Designing a minibinder against TsaE

The target is TsaE, a tRNA threonylcarbamoyladenosine biosynthesis protein from Pseudomonadota: MNKELVLSSLDETKQLAEKIASFLTEENDYPISIHLSGDLGTGKTTLVKEILNCLGIENFINSPTFTLIEPYETNDLKIFHIDLYRVEKITELSSIGLEEYLQEANSISFIEWPEKGSGFLKEPDIAISLDHHGETTRKCEVQTSLGLNL

The starting design is a 67-residue minibinder: QISAAEIAARLLAVVENIPDPIEADYELDSLYFRWRQERRASGDDNEEEEEAIEELFYYLIKYYLNQ

Here is the predicted structure of the unmutated complex.
């Protein structure tokens, strides 16, 4: 399934996040991988944080050393927020054991800049693409084989 | 047109004045996008300034502390 949405406000981003989070809490086929692509400023991190908030995560981990993987846990789910922006070589992904995180039982992974992991990452369960659409809006494409309805 | 120093100050002000991290991130995204659009429209191609602002923006998005 492929759906195109226009997000004209933070409220619309929150509404999208609520639908995705609601689906994820009802899903039983873990692990689930979610890829987020789009340039800086298109709202990838905002969308991920809003989904995490809807999943019950109230405190976001911030690190002065720029870690690739930020782990969270809620309701027996493990959630990994992964940002590949600074990755230069695929071997960096092997060195940190990224495959083990992605195969963790009862887990959801949000991967920003998934193109940096091309040839290493498998196809996602949900692919989200964000792009600019005018000054204050974003175009969002969601592609999935799962039963997510938007 | 907004200088690199002015946009840096505005980006920093977002994290200083907006306590909710999600609202702050949304404002950072919007401000950064608008600045890049204005530079493209004006023909400004100073790569060093663009890289510096990009690094600042990325740092604020990823390092913003929710105290």
């Amino acid at each position: 399934m492929n759906k195109e949405l226009v997000l004209s406000s933070l409220d619309e981003t929150k509404q999208l996040a609520e639908k995705i989070a609601s689906f994820l809490t009802e899903e039983n086929d873990y692990p689930i991988s979610i890829h987020l692509s789009g340039d800086l400023g298109t709202g990838k991190t905002t969308l991920v944080k809003e989904i995490l908030n809807c999943l019950g995560i109230e405190n976001f981990i911030n690190s002065p050393t720029f870690t690739l993987i930020e782990p969270y846990e809620t309701n027996d789910l493990k959630i990994f927020h992964i940002d590949l922006y600074r990755v230069e070589k695929i071997t960096e992904l092997s060195s940190i054991g990224l495959e083990e995180y992605l195969q963790e039982a009862n887990s959801i992974s949000f991967i920003e800049w998934p193109e940096k992991g091309s040839g290493f990452l498998k196809e996602p369960d949900i692919a989200i693409s964000l792009d600019h659409h005018g000054e204050t809006t974003r175009k969002c494409e969601v592609q999935t084989s799962l039963g997510l309805n938007l | 047109q907004i200088s690199a120093a002015e946009i840096a100050a505005r980006l920093l002000a977002v994290v200083e004045n907006i306590p909710d991290p999600i609202e702050a991130d949304y404002e950072l995204d919007s401000l950064y996008f608008r600045w890049r659009q204005e530079r493209r429209a004006s023909g400004d191609d100073n790569e060093e300034e663009e890289e510096a602002i990009e690094e600042l923006f990325y740092y604020l998005i990823k390092y913003y502390l929710n105290q």

The site centres on the target's Leu40–Gly41 loop and the helix bearing Thr45, Thr46 and Lys49. From there, binder helix 2 reaches target Leu10 and His132, while helix 3 meets target Phe66 and a charged patch of Asp83, Arg86 and Glu112.

Every structure and outcome here is a computed view of the interface, not a laboratory measurement. Mutations are always in the binder. Each mutant is made from and compared with the working design, the best so far, and is carried forward only where stated.

Binder Glu54 touches target Leu40 and hydrogen-bonds to Tyr85; binder Lys62 lies against target Phe66 and forms salt bridges with Asp83 and Glu112. Do Glu54Leu and Lys62Arg disrupt association with the target?

Result: Yes, association is predicted to be disrupted, and the binder cannot be placed reliably. Leucine cannot keep the hydrogen bond, and arginine's broader tip may fit the acidic pair poorly.

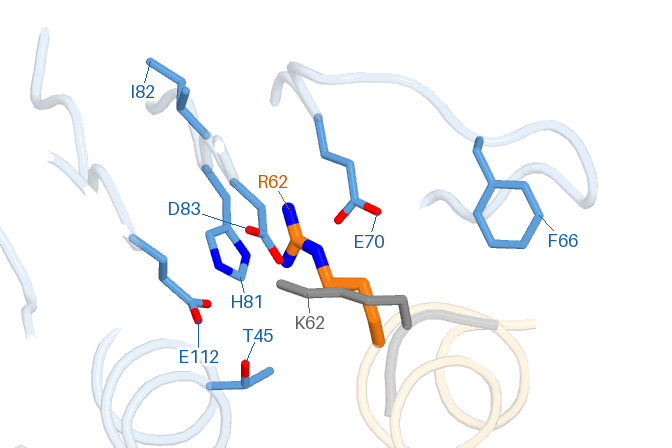
Lys62Arg, with the old side chain gray, the new one orange and target residues, including Phe66, Asp83 and Glu112, blue. Dashes in these pictures mark polar contacts in a single prediction; the description keeps to bonds found in a majority of the models.

Binder Tyr26 rests on target Ser9 and Leu10, while binder Lys62 pairs with target Asp83 and Glu112. If Tyr26Ala and Lys62Glu were made, would binding suffer?

Result: Yes, predicted binding suffers, leaving the contacts uncertain. Alanine probably forfeits the ring's packing, and glutamate would face like charges.

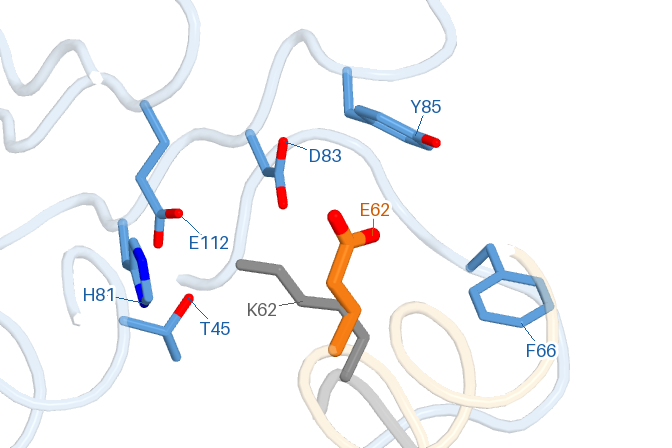
Lys62Glu, overlaid on the working design's pose, near target Asp83 and Glu112.

Binder Glu23 touches target Leu10, whereas binder Arg36 has no lasting target contact. Do Glu23Phe and Arg36Met make the association less stable?

Result: Yes, the modelled association becomes far less stable. No dependable arrangement emerges, so contacts cannot explain the size of the loss.

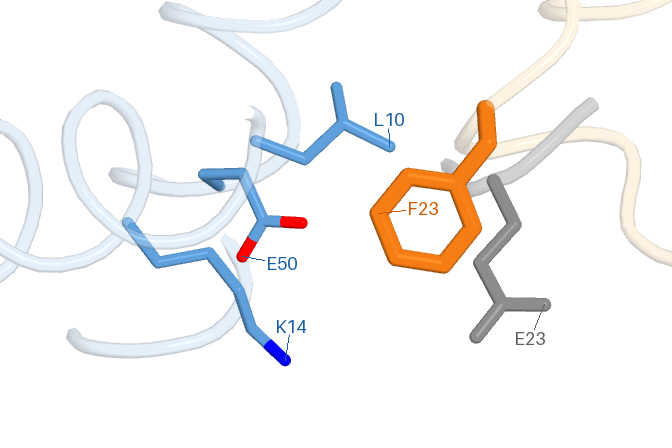
Glu23Phe beside target Leu10, Lys14 and Glu50.

Binder Phe33 lies against target His132 and Glu135, and binder Glu55 forms a salt bridge with target Arg86. Do Phe33Thr and Glu55Asp disrupt association?

Result: No, predicted association is essentially unaffected. Thr33 still touches target His132 and hydrogen-bonds to Arg138 and the Gly41 backbone, while Asp55 keeps the salt bridge. New polar contacts may offset the missing ring.

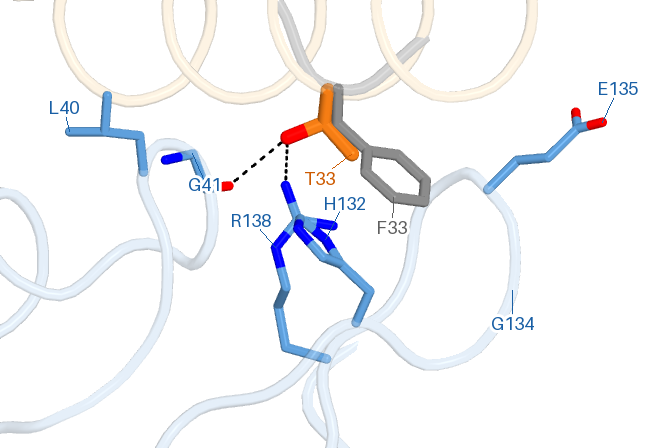
Phe33Thr among target Gly41, His132, Glu135 and Arg138.

Binder Pro21 has no steady partner, and binder Tyr32 covers target Leu40. If Pro21Ala and Tyr32Asn were made, would binding suffer?

Result: Yes, binding is expected to suffer greatly, and the binder's position becomes unclear. Small, polar asparagine probably covers leucine poorly, though losing proline could also alter the start of helix 2.

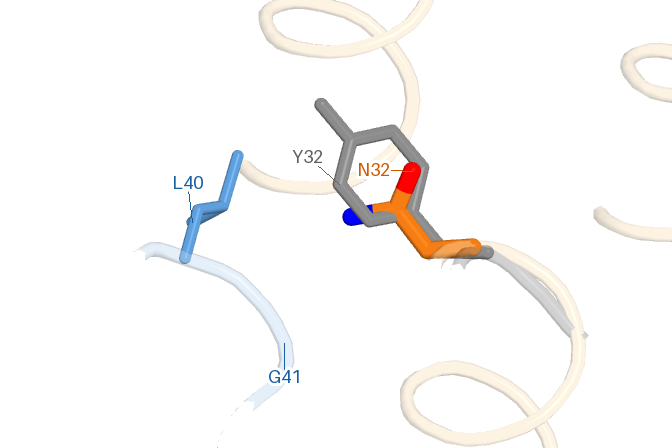
Tyr32Asn next to target Leu40 and Gly41.

Binder Ile22 nestles against target Lys49, Glu50 and Phe60, and binder Tyr26 against target Ser9 and Leu10. Do Ile22Gln and Tyr26Ala make the association less stable?

Result: Yes, computed stability falls sharply, with no trustworthy placement. Helix 2 plausibly loses nonpolar packing on successive turns.

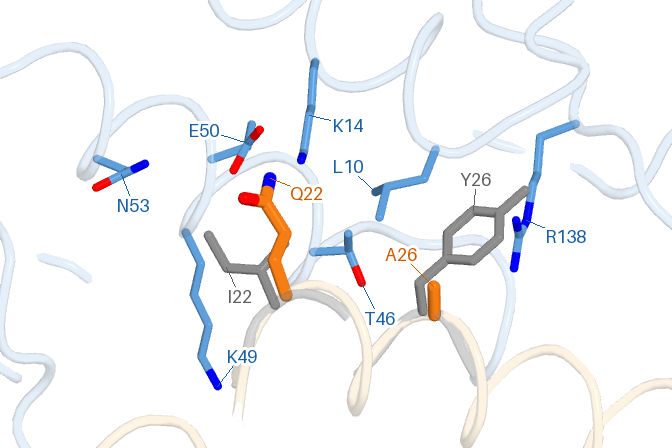
Ile22Gln and Tyr26Ala, overlaid on the working design's pose, near target Leu10, Lys49 and Glu50.

Binder Glu54 contacts target Leu40 and Tyr85, and binder Tyr63 leans on target Ser63 and Pro64. Do Glu54Leu and Tyr63Glu disrupt association?

Result: Yes, the prediction is for disrupted association, with uncertain geometry. Aromatic rings stack well on proline, so glutamate may be a poor substitute, but Glu54Leu could equally be responsible.

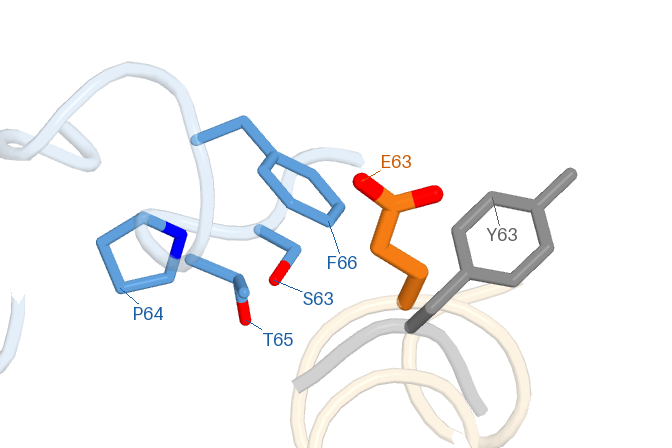
Tyr63Glu along the target stretch from Ser63 to Phe66.

Binder Asp25 forms a salt bridge with target Lys49, and binder Phe57 sits on target Leu40 and Gly41. If Asp25Trp and Phe57Gly were made, would binding suffer?

Result: Yes, predicted binding suffers severely, and no contacts can be trusted. Tryptophan may crowd the target helix, while glycine removes a packing surface and may loosen binder helix 3.

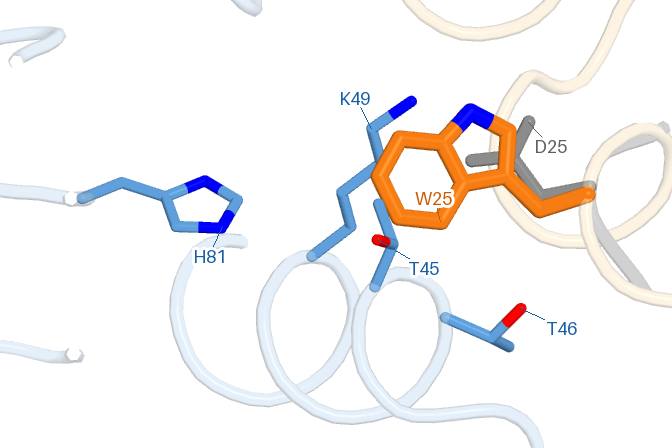
Asp25Trp, overlaid on the working design's pose, near target Thr45, Thr46 and Lys49.

Binder Asp25 pairs with target Lys49, and binder Phe33 meets target His132 and Glu135. Do Asp25Thr and Phe33Tyr make the association less stable?

Result: No, the modelled association becomes more stable, and this mutant becomes the working design. Thr25 hydrogen-bonds to target Lys49 and fits against Thr45 and Thr46. Tyr33 retains target His132 and hydrogen-bonds to the Gly134 backbone. Binder Asn66 also gains hydrogen bonds to target Lys49 and Glu70. Either mutation may help by combining packing with a hydroxyl group.

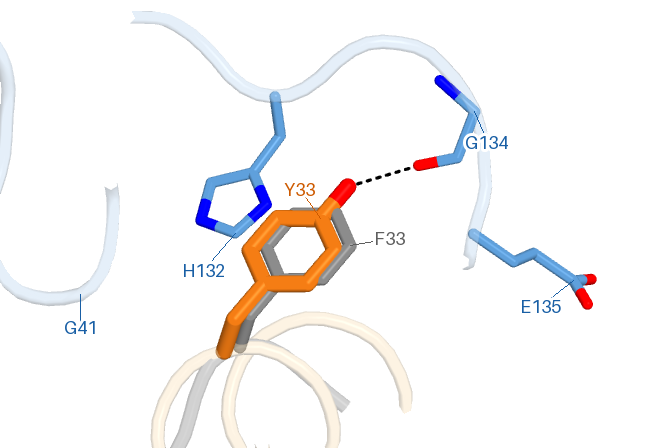
Phe33Tyr facing target His132, Gly134 and Glu135.

Binder Glu23 touches target Leu10, and binder Ile61 touches target Thr45. Do Glu23Ala and Ile61Leu disrupt association?

Result: No, computed association is about the same. Ala23 only grazes target Leu10, while Leu61 preserves the contact with target Thr45. The glutamate's packing seems dispensable here.

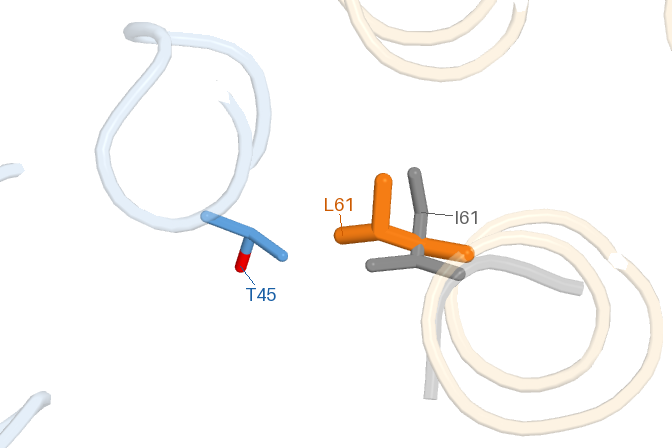
Ile61Leu beside target Thr45.

Binder Ile22 now lies against target Lys49, Glu50 and Asn53, and binder Ile61 against target Thr45. If Ile22Val and Ile61Val were made, would binding suffer?

Result: No, predicted binding actually improves, and both valines are carried forward. Val22 keeps target Lys49 and Glu50, and Val61 keeps target Thr45, which binder Lys62 now also touches. Binder Thr25 loses its hydrogen bond to target Lys49. Smaller side chains may let the helices seat better, although the contacts do not clearly explain the gain.

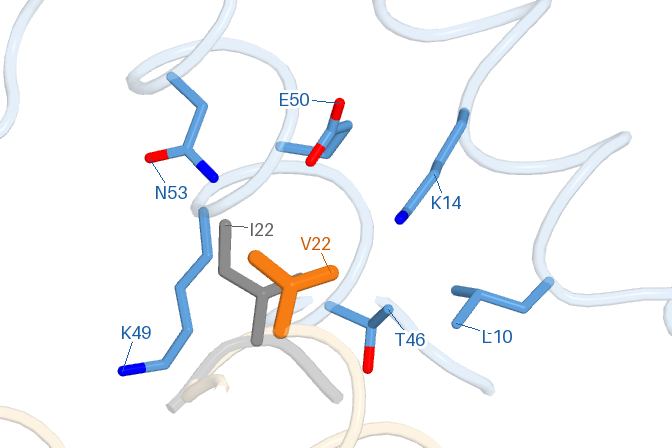
Ile22Val near target Lys49, Glu50 and Asn53.

Binder Val14, in helix 1, makes no persistent target contact, and binder Ser30 only brushes target Glu135 and Arg138. Do Val14Ile and Ser30Asn make the association less stable?

Result: No, association is predicted to become more stable, and both mutations join the working design. Asn30 settles against target Glu135 and Thr136 and hydrogen-bonds to Arg138, while Ile14 still lacks a target partner. Asparagine's longer reach is the likelier cause, but an effect of Ile14 on the fold remains possible.

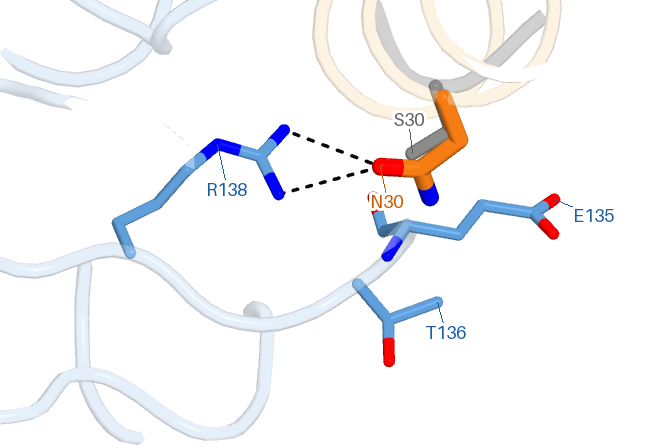
Ser30Asn with target Glu135, Thr136 and Arg138.

Binder Glu54 hydrogen-bonds to target Tyr85 and touches Leu40, and binder Glu55 pairs with target Arg86. Do Glu54Leu and Glu55Phe disrupt association?

Result: Yes, modelled association is badly disrupted. Both new residues touch target Leu40, and Phe55 also meets target Thr65 and Tyr85, but the original polar links vanish. The binder shifts, and its Val22 and Thr25 lose packing against the target helix. The glutamates may set an orientation that nonpolar contact cannot.

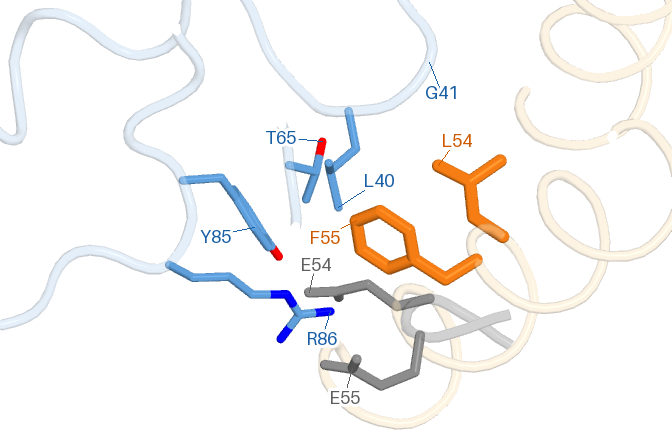
Glu54Leu and Glu55Phe around target Leu40, Tyr85 and Arg86.

Binder Pro21 just skims target Lys49, and binder Asn30 engages target Glu135, Thr136 and Arg138. If Pro21Arg and Asn30Tyr were made, would binding suffer?

Result: Yes, binding is expected to suffer. Arg21 finds no steady partner, and Tyr30 keeps the packing but loses the hydrogen bond to target Arg138. Binder Tyr26 also loses its bond to the target Thr136 backbone, suggesting that the added ring disturbs its neighbours.

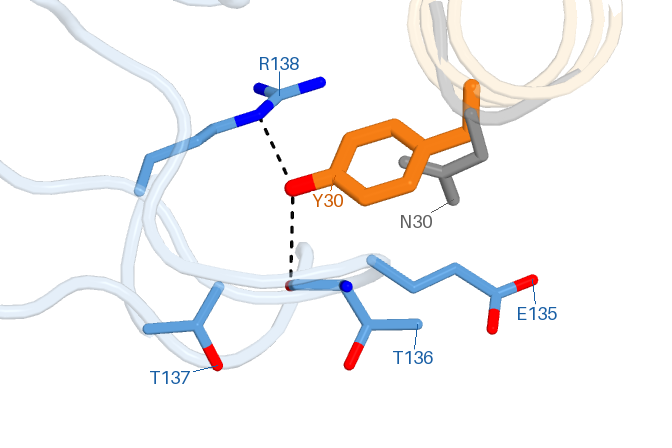
Asn30Tyr along target residues Glu135 to Arg138.

Binder Tyr26 now contacts target Ser9, Leu10 and Thr46 and hydrogen-bonds to the Leu10 and Thr136 backbones; binder Asn30 bonds to target Arg138. Do Tyr26Phe and Asn30Met make the association less stable?

Result: Yes, computed stability drops steeply. Phe26 retains only target Ser9 and Leu10, and Met30 only target Thr136. Removing hydrogen bonds at both positions probably leaves helix 2 poorly secured.

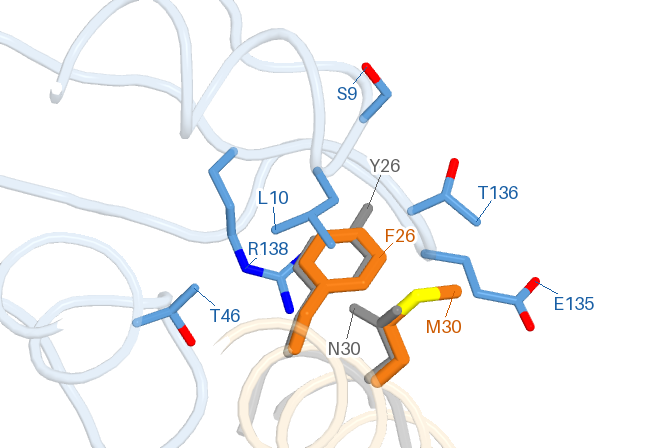
Tyr26Phe and Asn30Met near target Leu10, Thr136 and Arg138.

Binder Phe57 covers target Leu40 and Gly41; binder Tyr58 hydrogen-bonds to target Asp83 and lies against Tyr85 and Arg86. Do Phe57Thr and Tyr58Trp disrupt association?

Result: Yes, predicted association is strongly disrupted. Thr57 keeps target Leu40 but misses Gly41. Trp58 still bonds to target Asp83 and adds Leu40 and Phe66, yet binder Thr25 loses packing on target Thr45 and Thr46. Redistributing bulk along helix 3 may unseat the binder.

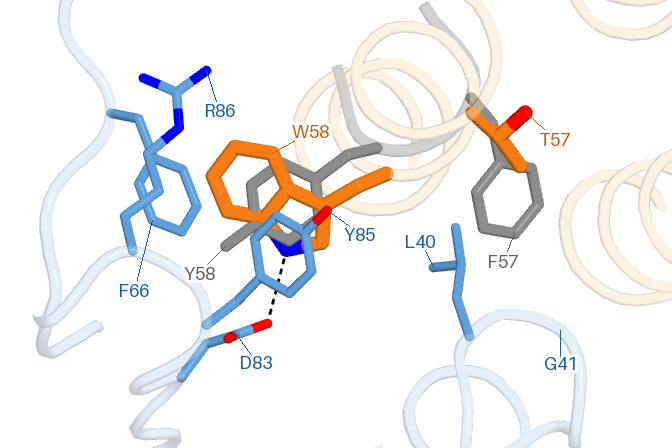
Phe57Thr and Tyr58Trp among target Leu40, Gly41, Phe66 and Asp83.

Binder Tyr26 bridges the backbones of target Leu10 and Thr136, while binder Ser42 has no regular target contact. If Tyr26Trp and Ser42Ala were made, would binding suffer?

Result: No, predicted binding holds about steady. Trp26 rests on target Ser9, Leu10 and Thr136 without tyrosine's hydrogen bonds, and Ala42 gains no partner. The larger ring may make up the difference through packing.

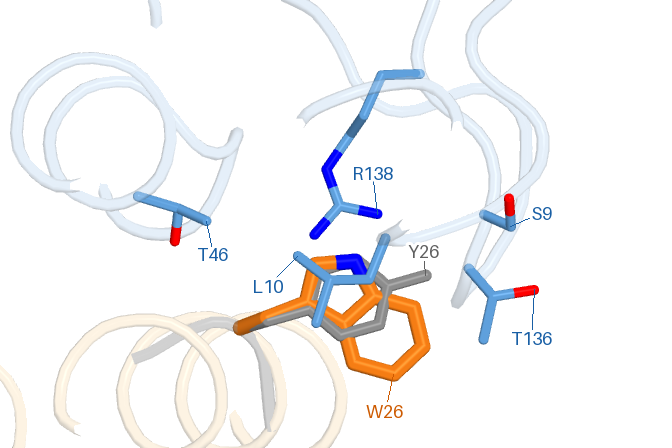
Tyr26Trp beside target Ser9, Leu10 and Thr136.

Binder Tyr26 bonds to target Leu10 and Thr136, and binder Tyr33 spans target His132, Gly134 and Glu135. Do Tyr26Phe and Tyr33Leu make the association less stable?

Result: Yes, the modelled association becomes less stable. Phe26 keeps its packing but loses the bonds to the target backbone, without tryptophan's extra surface. Leu33 trades the ring's partners for target Gly41. Either change could loosen the hold on the target's Gly134–Thr136 loop.

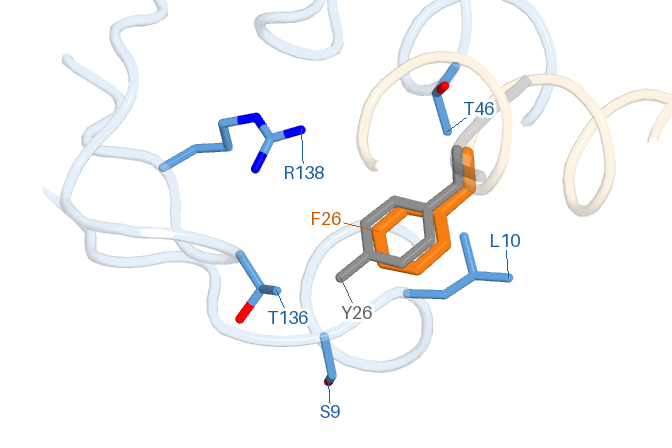
Tyr26Phe with target Ser9, Leu10, Thr46 and Thr136.

Binder Asn30 touches target Glu135 and Thr136 and bonds to Arg138, while the binder's terminal Gln67 scarcely reaches target Asn62. Do Asn30Gln and Gln67Gly disrupt association?

Result: Yes, association is predicted to be disrupted. Gln30 keeps the hydrogen bond but loses the packing. Gly67 has no lasting contact, and neighbouring Asn66 loses its bonds to target Lys49 and Glu70. Glutamine may be too long, or glycine may fray the helix end.

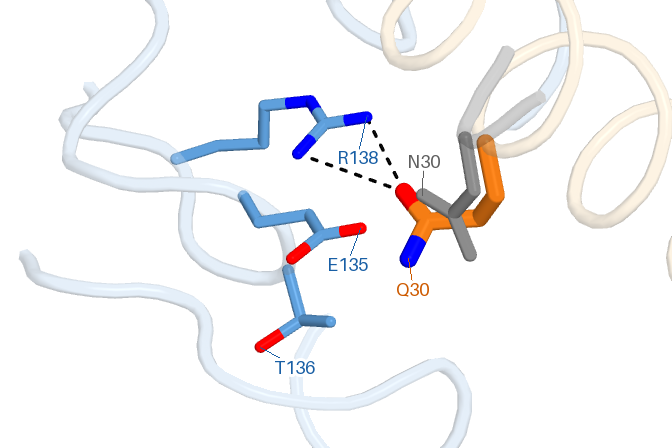
Asn30Gln facing target Glu135, Thr136 and Arg138.

The best design overall carries Val14Ile, Ile22Val, Asp25Thr, Ser30Asn, Phe33Tyr and Ile61Val. Its interface is confidently modelled, and its predicted binding is far better than that of the starting design.

Its sequence is: QISAAEIAARLLAIVENIPDPVEATYELDNLYYRWRQERRASGDDNEEEEEAIEELFYYLVKYYLNQ

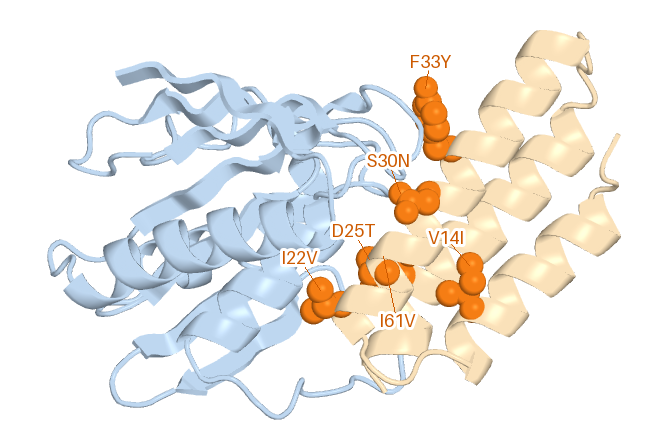
The whole final complex, with the target pale blue, the binder pale orange and side chains that differ from the start as orange spheres.

What does this target want from a binder? All mutations come in pairs, so preferences at single positions are inferences. On binder helix 2, the predictions favor compact Val22 and Thr25 against the target helix around Lys49. Binder position 26 suits tyrosine, with its bonds to the target backbone, or the broader tryptophan. Binder Asn30 appears to have the length both to pack and to bond with target Arg138. Binder Tyr32 covers target Leu40, and binder Tyr33 is favored beside target His132, where threonine also seems tolerable.

On binder helix 3, the predictions favor Phe57 over target Leu40 and Gly41, Tyr58 at target Asp83, a modest aliphatic residue such as Val61 at target Thr45, and Tyr63 by target Pro64. They also favor complementary polar groups: binder Glu54 for target Tyr85, an acid at binder position 55 for target Arg86, and binder Lys62 for target Asp83 and Glu112. They argue against making the binder's acids at 54 and 55 nonpolar, replacing its Lys62, stripping the rings from positions 26, 32, 57 or 63, or putting long or bulky side chains at 25 or 30.